# Mutational analysis of a minibinder against a Helicobacter isochorismatase hydrolase

The target was an isochorismatase hydrolase from Helicobacter.

Target sequence: MPSYIPKQQARLNPKECVFICIDIQEKLFNVMQNKDKMLKNANKLLEGAKIFGANSIVLEQYPQGLGRALLRNQENPKESLIEKISFSAFGEQNFCKALEKLQATTLILFGIETHICVKESAFDAKEKGFKVLIAEDACSSRELHSHSLAIQEMRDLKIQISSTESILFSFLLHAKETNFKAISTLIKN

Starting binder sequence: SEEEELREIYEAARDLFNNNSSDEELAEIQRRFDAFFEANADEEFTSEVVQLILLALEVFARARRRR

Computed backbone of the complex, before any changes:
């Protein structure tokens, strides 16, 4: 087999990804650091998923007590809503079953809290063999230090740490993309 | 206070779980937890209250998944 240098890590393919918005809910949002920036970026990711036709799952933890998710594209037929009690999304059977049906290989995780539900979901996802990306600028915790430590911990376990804009550009550049105007407008906002 | 009530609920749930208590005993604490939110539906939660809620939720989630 001839020696070769592989091409740069392939750009993200929307067909292989699921966007997973974790626990951005009414009663949790107001105590998060950088909450407005996190919310704006999380919205960009969900809107990007809609534009590219990627699947997305919005999670609510105990919405009876913590309220509804702040971000929903209810008109998007590829977005689903799943309730959980657990920290990790993988502690909810309905999430695991929904994920199996989507046949995705790459999970894009973001939301609240970076060091709890996001991190625990990322660890479980990696253990189950998924490629995992964290949109760091769409994650938040009640304390900045908790967020920063969690990002470093995930990086140490070789979980890819990325950003909202980097992810959206990777989709845009993947193939003969016709969504350039829509995505460039979304990124610029 | 809300923080004191949630701490009591969390500690009761934690202790029952650590002692491998029955699902019915834990379900009773879960009902008390649910009632807290009905009584405090209009409250804005502080960071400390959120922390206690999350700890209690993890205990209940672990009890559901016990192997």
């Amino acid at each position: 087999m001839p020696s070769y240098i592989p091409k740069q890590q392939a750009r993200l393919n929307p067909k292989e990804c699921v966007f997973i918005c974790i626990d951005i809910q009414e009663k949790l949002f107001n105590v998060m650091q950088n909450k407005d920036k996190m919310l704006k970026n999380a919205n960009k990711l969900l809107e990007g998923a809609k534009i590219f036709g990627a699947n997305s799952i919005v999670l609510e933890q105990y919405p009876q007590g913590l309220g509804r998710a702040l971000l929903r594209n209810q008109e998007n037929p590829k977005e689903s809503l799943i309730e959980k009690i657990s920290f990790s999304a993988f502690g909810e059977q309905n999430f695991c079953k929904a994920l199996e049906k989507l046949q995705a290989t790459t999970l894009i995780l973001f939301g609240i809290e970076t060091h709890i539900c996001v991190k625990e979901s990322a660890f479980d996802a990696k253990e189950k063999g998924f490629k995992v990306l964290i949109a760091e600028d769409a994650c938040s915790s009640r304390e900045l230090h908790s967020h920063s430590l969690a990002i470093q911990e995930m990086r140490d376990l070789k979980i890819q740490i990325s950003s909202t804009e980097s992810i959206l550009f990777s989709f845009l550049l993947h193939a003969k993309e016709t969504n350039f105007k829509a995505i460039s407008t979304l990124i610029k906002n | 206070s809300e923080e004191e009530e949630l701490r009591e609920i969390y500690e009761a749930a934690r202790d029952l779980f650590n002692n491998n208590s029955s699902d019915e005993e834990l379900a009773e604490i879960q009902r008390r937890f649910d009632a807290f939110f009905e009584a405090n539906a209009d409250e804005e939660f502080t960071s400390e209250v959120v922390q206690l809620i999350l700890l209690a939720l993890e205990v209940f989630a672990r009890a559901r998944r016990r192997r």

All structures and binding changes were computational predictions, and none was measured in the laboratory.

## 1. F37Y

Phe37, in binder helix 2, lay against target Tyr62 and Gly65. F37Y was predicted to be very harmful. Tyr37 kept both contacts, so the cost may have come from burying a hydroxyl with no partner.

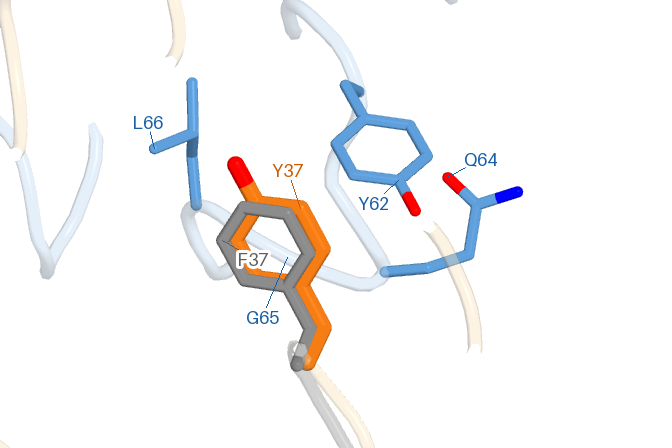
F37Y near target Tyr62, Gln64, Gly65 and Leu66, with the old side chain gray, the new one orange and target residues blue. Throughout, dashed lines are the polar contacts of just the one model drawn; the text counts only contacts that most of the models share.

## 2. F37W

F37W placed a larger ring beside the same two target residues. The prediction was harmful. Trp37 retained both contacts and hydrogen-bonded to target Tyr62. Both replacements added size and a polar group, suggesting a snug, nonpolar site.

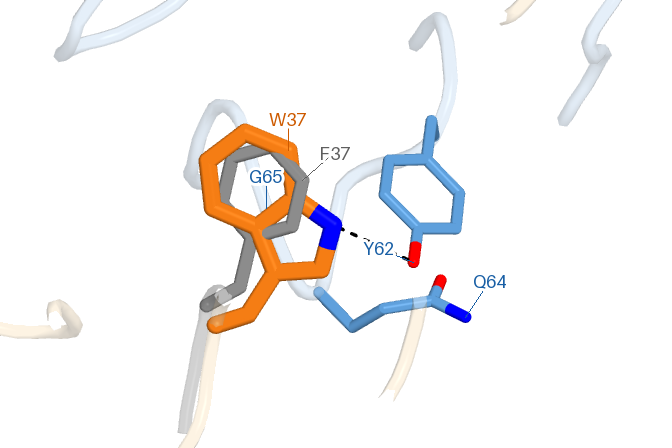
F37W beside target Tyr62, Gln64 and Gly65.

## 3. E43Q and L57W

Binder loop residue Glu43 made a backbone hydrogen bond with target Lys27, and Leu57 in helix 3 contacted target Gln61, Tyr62 and Ile85. The double mutant was computed to be very harmful. Gln43 preserved its bond, while Trp57 left Gln61 and bonded to the Ile85 backbone. Several other contacts shifted, consistent with crowding by the indole, although neither mutation was tested alone.

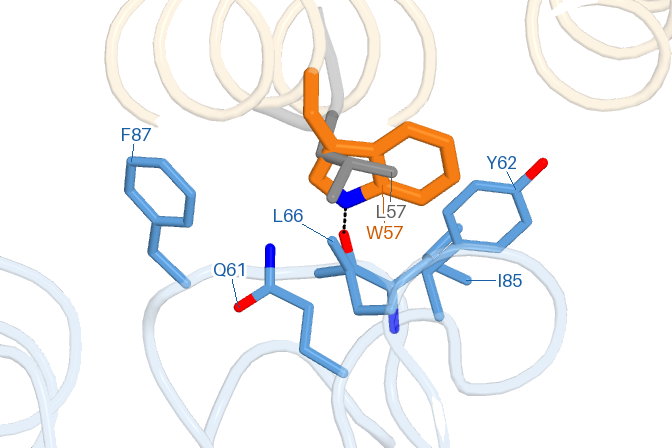
L57W among target Gln61, Tyr62, Leu66, Ile85 and Phe87.

## 4. D34M and E58I

Asp34 in binder helix 2 hydrogen-bonded to target Tyr62, and Glu58 in helix 3 rested on target Phe87. The mutations were predicted to be harmless but offered no gain and were not kept. Met34 only grazed target Tyr62 and Gln64, while Ile58, now joined by Leu57, contacted Phe87. A loss and a gain may have cancelled.

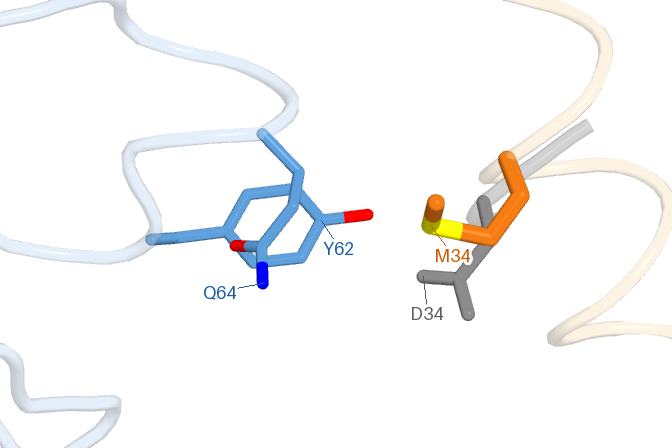
D34M near target Tyr62 and Gln64.

## 5. L57I

L57I moved the branch point of the side chain facing target Gln61, Tyr62 and Ile85. It was predicted to be helpful, and the mutant became the baseline. Ile57 kept those partners and added target Leu66, suggesting a better fit at the same volume. Elsewhere, binder Gln30 gained a hydrogen bond to Tyr62, and Val50 left target Leu28.

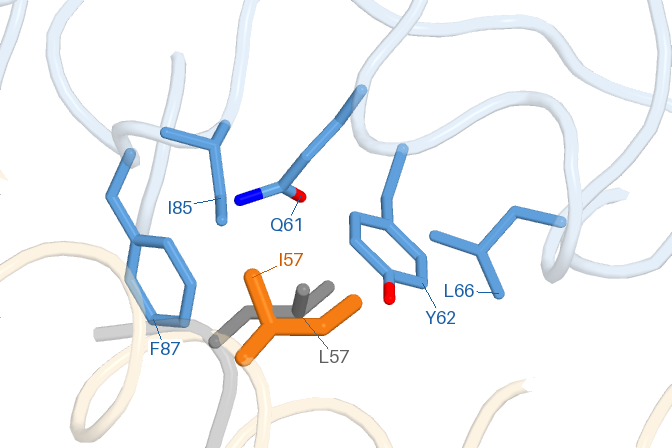
L57I among target Gln61, Tyr62, Leu66, Ile85 and Phe87.

## 6. T46S and E58M

Binder loop residue Thr46 brushed target Val31, and Glu58 lay on target Phe87. Modelling rated the pair helpful, and both joined L57I in the baseline. Ser46 remained peripheral and Met58 contacted Phe87, although binder Ser47 lost its bond to target Arg142 and Ile57 left target Ile85. Methionine plausibly suited an aromatic surface better than a carboxylate did, but the two mutations were not separated.

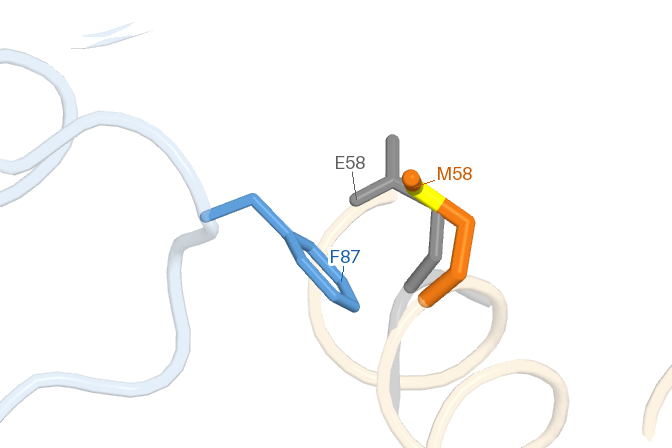
E58M beside target Phe87.

## 7. F45Y and F60L

Phe45 in the binder loop rested against target Lys27, while Phe60 in helix 3 scarcely reached target Ile85. Together the mutations were predicted to be very harmful. Both new residues kept those contacts, but binder Phe33 and Asp34 disengaged from target Tyr62, and Arg64 lost its salt bridge to target Glu92. Either mutation could have shifted the helices.

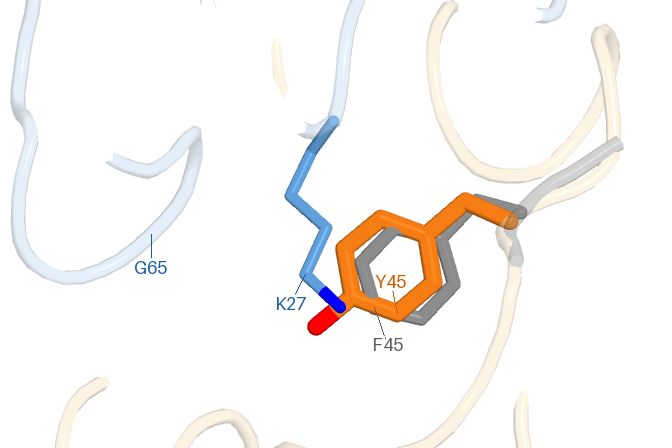
F45Y near target Lys27 and Gly65.

## 8. M58N

M58N put a short amide where methionine had met target Phe87. The change was computed to be harmless, and the baseline stood. Asn58 still touched Phe87, although binder Leu54 and Ile57 no longer did, suggesting that methionine was not essential.

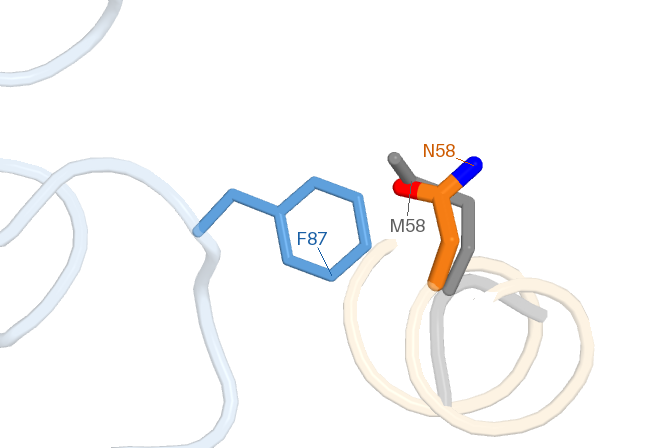
M58N beside target Phe87.

## 9. F33L and M58D

Phe33 in binder helix 2 contacted target Tyr62, and Met58 contacted target Phe87. This combination was predicted to be harmful. Both replacements kept their partners, but the losses elsewhere included the bond from binder Gln30 to Tyr62. This mutant alone could not show which mutation was responsible.

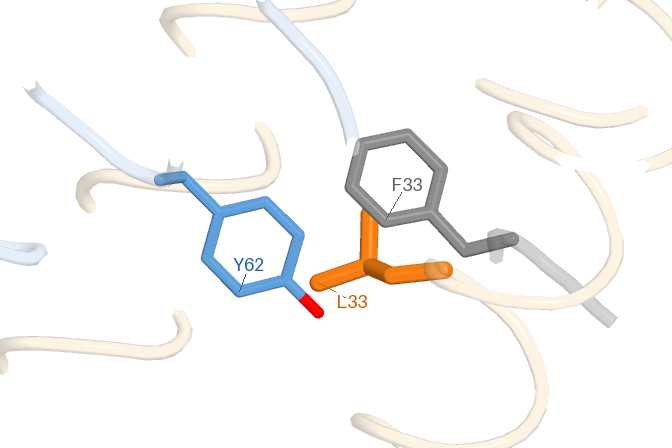
F33L beside target Tyr62.

## 10. M58D

M58D alone introduced a charge next to target Phe87. It appeared harmless in the prediction and was not adopted. Asp58 stayed on Phe87, and binder Ser47 and Gln51 gained hydrogen bonds with target Arg142. This tolerance pointed to F33L as the liability in the preceding mutant and weakened the case for a nonpolar residue at position 58.

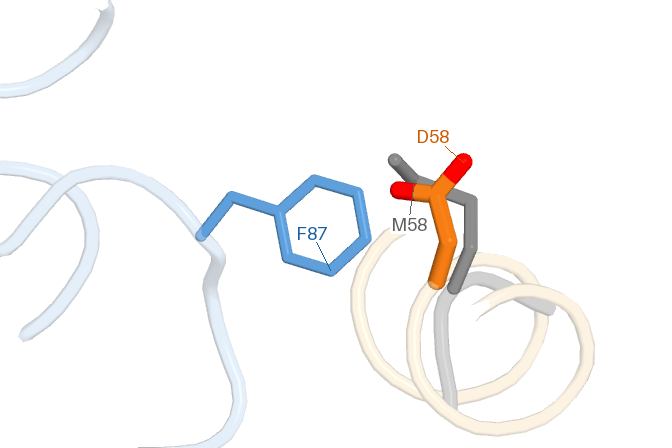
M58D beside target Phe87.

## 11. F60L

Binder Phe60, in only marginal contact with target Ile85, was next changed on its own. F60L was predicted to be very harmful. Leu60 had no persistent target contact, binder Leu54 left target Phe87, and Arg64 lost both target Ile85 and Glu92. The ring probably helped position helix 3, and its removal could have sufficed to explain mutant 7.

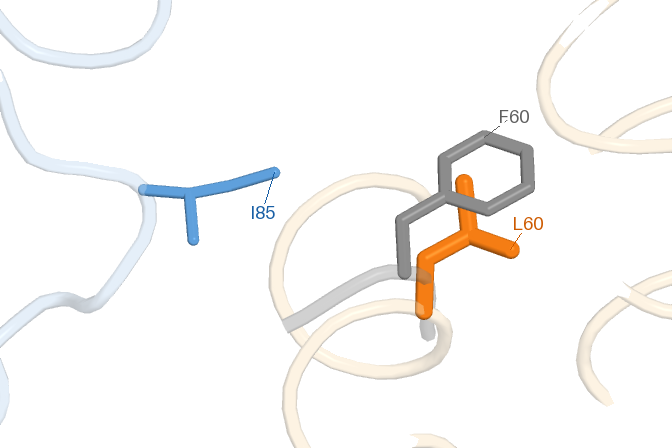
F60L near target Ile85.

## 12. D34L and A61V

Binder Asp34 bonded to target Tyr62, and Ala61 in helix 3 sat against target Ile85. The computed effect of the pair was harmful. Leu34 traded the hydrogen bond for nonpolar contact and Val61 stayed on Ile85, while binder Gln30, Ile57 and Arg64 each lost a contact. Lost polar bonds or added bulk at position 61 could have been responsible.

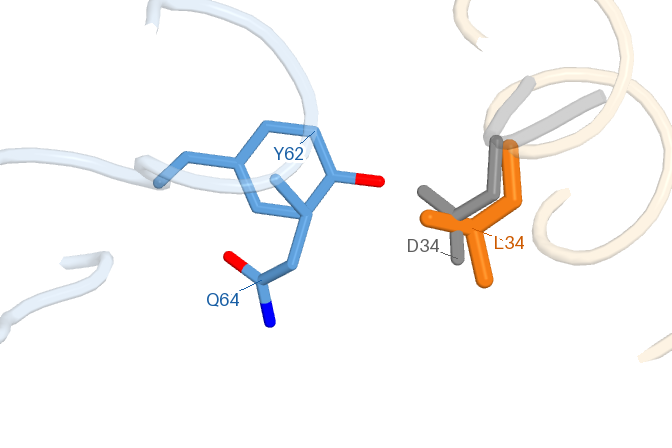
D34L near target Tyr62 and Gln64.

## 13. F33L

F33L alone removed one of the binder rings lying against target Tyr62. The prediction was very harmful. Leu33 hardly reached Tyr62, and the bond from binder Gln30 again disappeared, suggesting that the ring organized this patch. The contacts did not clearly explain why the penalty had been milder alongside M58D.

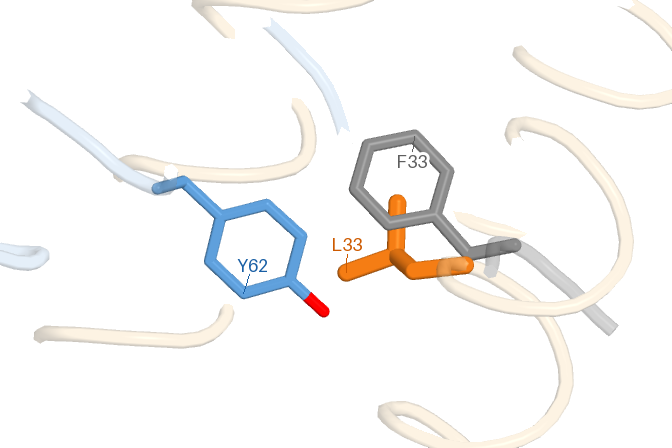
F33L beside target Tyr62.

## 14. E8A and M58N

Glu8 in binder helix 1 had no lasting target contact, whereas Met58 touched target Phe87. The double mutant was modelled as very harmful. Ala8 stayed off the interface and Asn58 kept Phe87, but binder Arg64 lost target Ile85 and Glu92. Since M58N alone had been tolerated, E8A or the combination was implicated, by a route the contacts did not reveal.

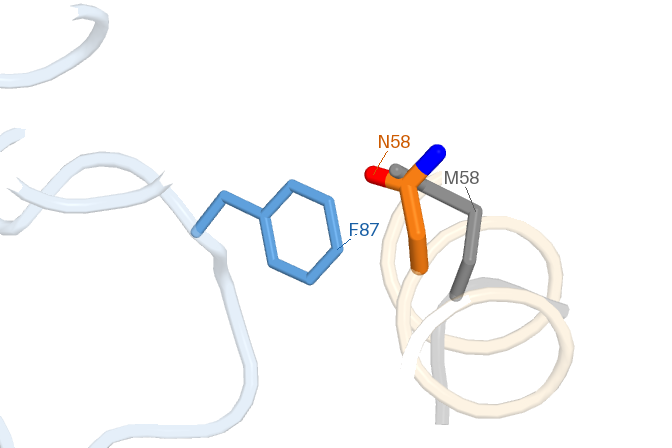
M58N beside target Phe87.

## 15. D34S

D34S shortened and neutralized a binder side chain bonded to target Tyr62. It was predicted to be harmful. Ser34 still formed the hydrogen bond, but neighboring Gln30 lost its own, as in mutant 12. Aspartate may have supported this paired arrangement, which was absent from the starting design, where D34M was tolerated alongside E58I.

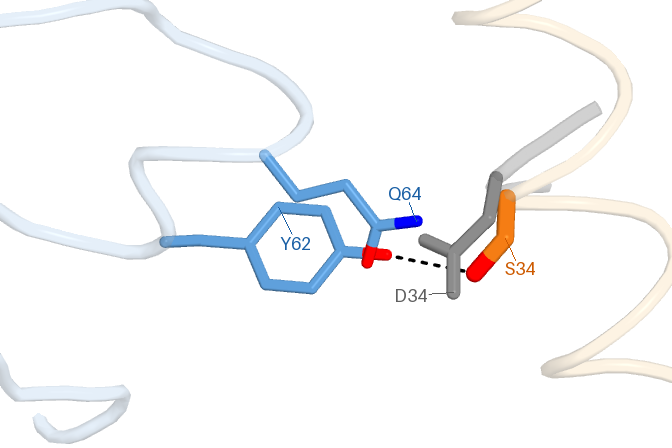
D34S near target Tyr62 and Gln64.

## 16. Q51G

Gln51 in binder helix 3 made only glancing contact with target Arg142. Q51G was computed to be harmless and was not carried forward. Gly51 remained marginal, and binder Ser47 regained its backbone bond with Arg142. The glutamine side chain apparently contributed little.

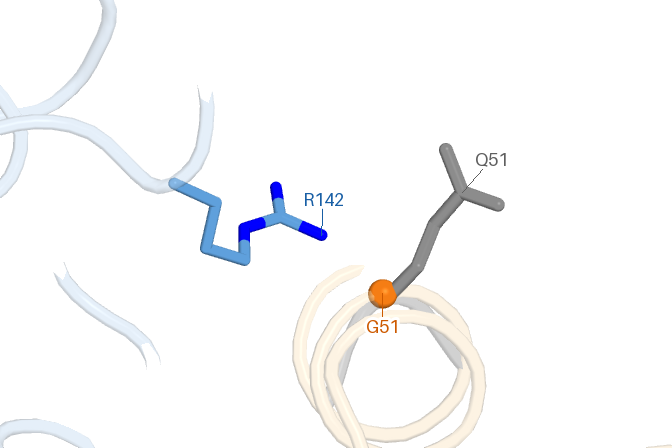
Q51G near target Arg142.

## 17. I57Y and R64F

Binder Ile57 sat among target Gln61, Tyr62, Leu66 and Phe87, while Arg64 contacted target Ile85 and paired with Glu92. Replacing both was predicted to be very harmful. Tyr57 hydrogen-bonded to the backbone of target Lys84 and Ile85 but left Leu66, and Phe64 found no stable partner. Crowding at position 57, the lost salt bridge, or both probably outweighed the new bonds.

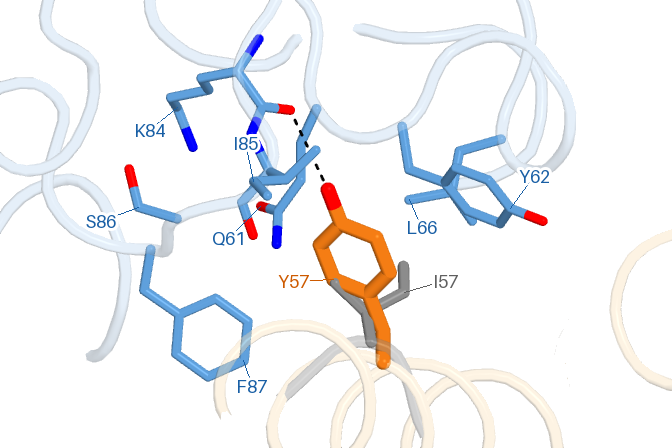
I57Y among target Gln61, Tyr62, Leu66, Lys84, Ile85, Ser86 and Phe87.

## Final design and target preferences

The best design was mutant 6, which carried T46S, L57I and E58M. Its interface was confidently modelled, and its predicted binding was far better than that of the starting binder.

Final binder sequence: SEEEELREIYEAARDLFNNNSSDEELAEIQRRFDAFFEANADEEFSSEVVQLILLAIMVFARARRRR

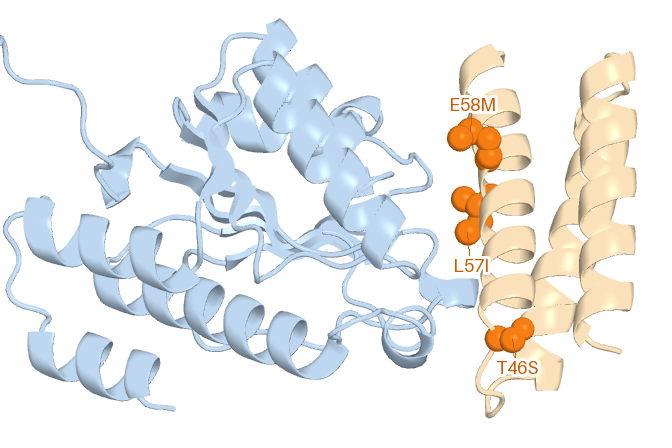
The final complex, with the target pale blue, the binder pale orange and the mutated side chains as orange spheres.

The predictions favored a binder that surrounded target Tyr62 and Gly65 with phenylalanines at positions 33 and 37, supported by hydrogen bonds to Tyr62 from Gln30 and Asp34. On helix 3, they favored a compact, branched Ile57 among target Gln61, Tyr62, Leu66 and Phe87. The best design also retained Leu54 on Phe87, a small Ala61 against target Ile85, Arg64 paired with target Glu92, and a loop holding target Lys27 through backbone bonds and Phe45. Binder positions 51 and 58 were permissive.

The predictions disfavored larger, more polar rings at position 37, leucine at 33 or 60, and serine at 34. Bulky aromatics at 57 were also suspect, although they were tested only in double mutants. Extra hydrogen bonds did not ensure better predicted binding, and residues with little target contact, notably binder Phe60, were not necessarily free to change.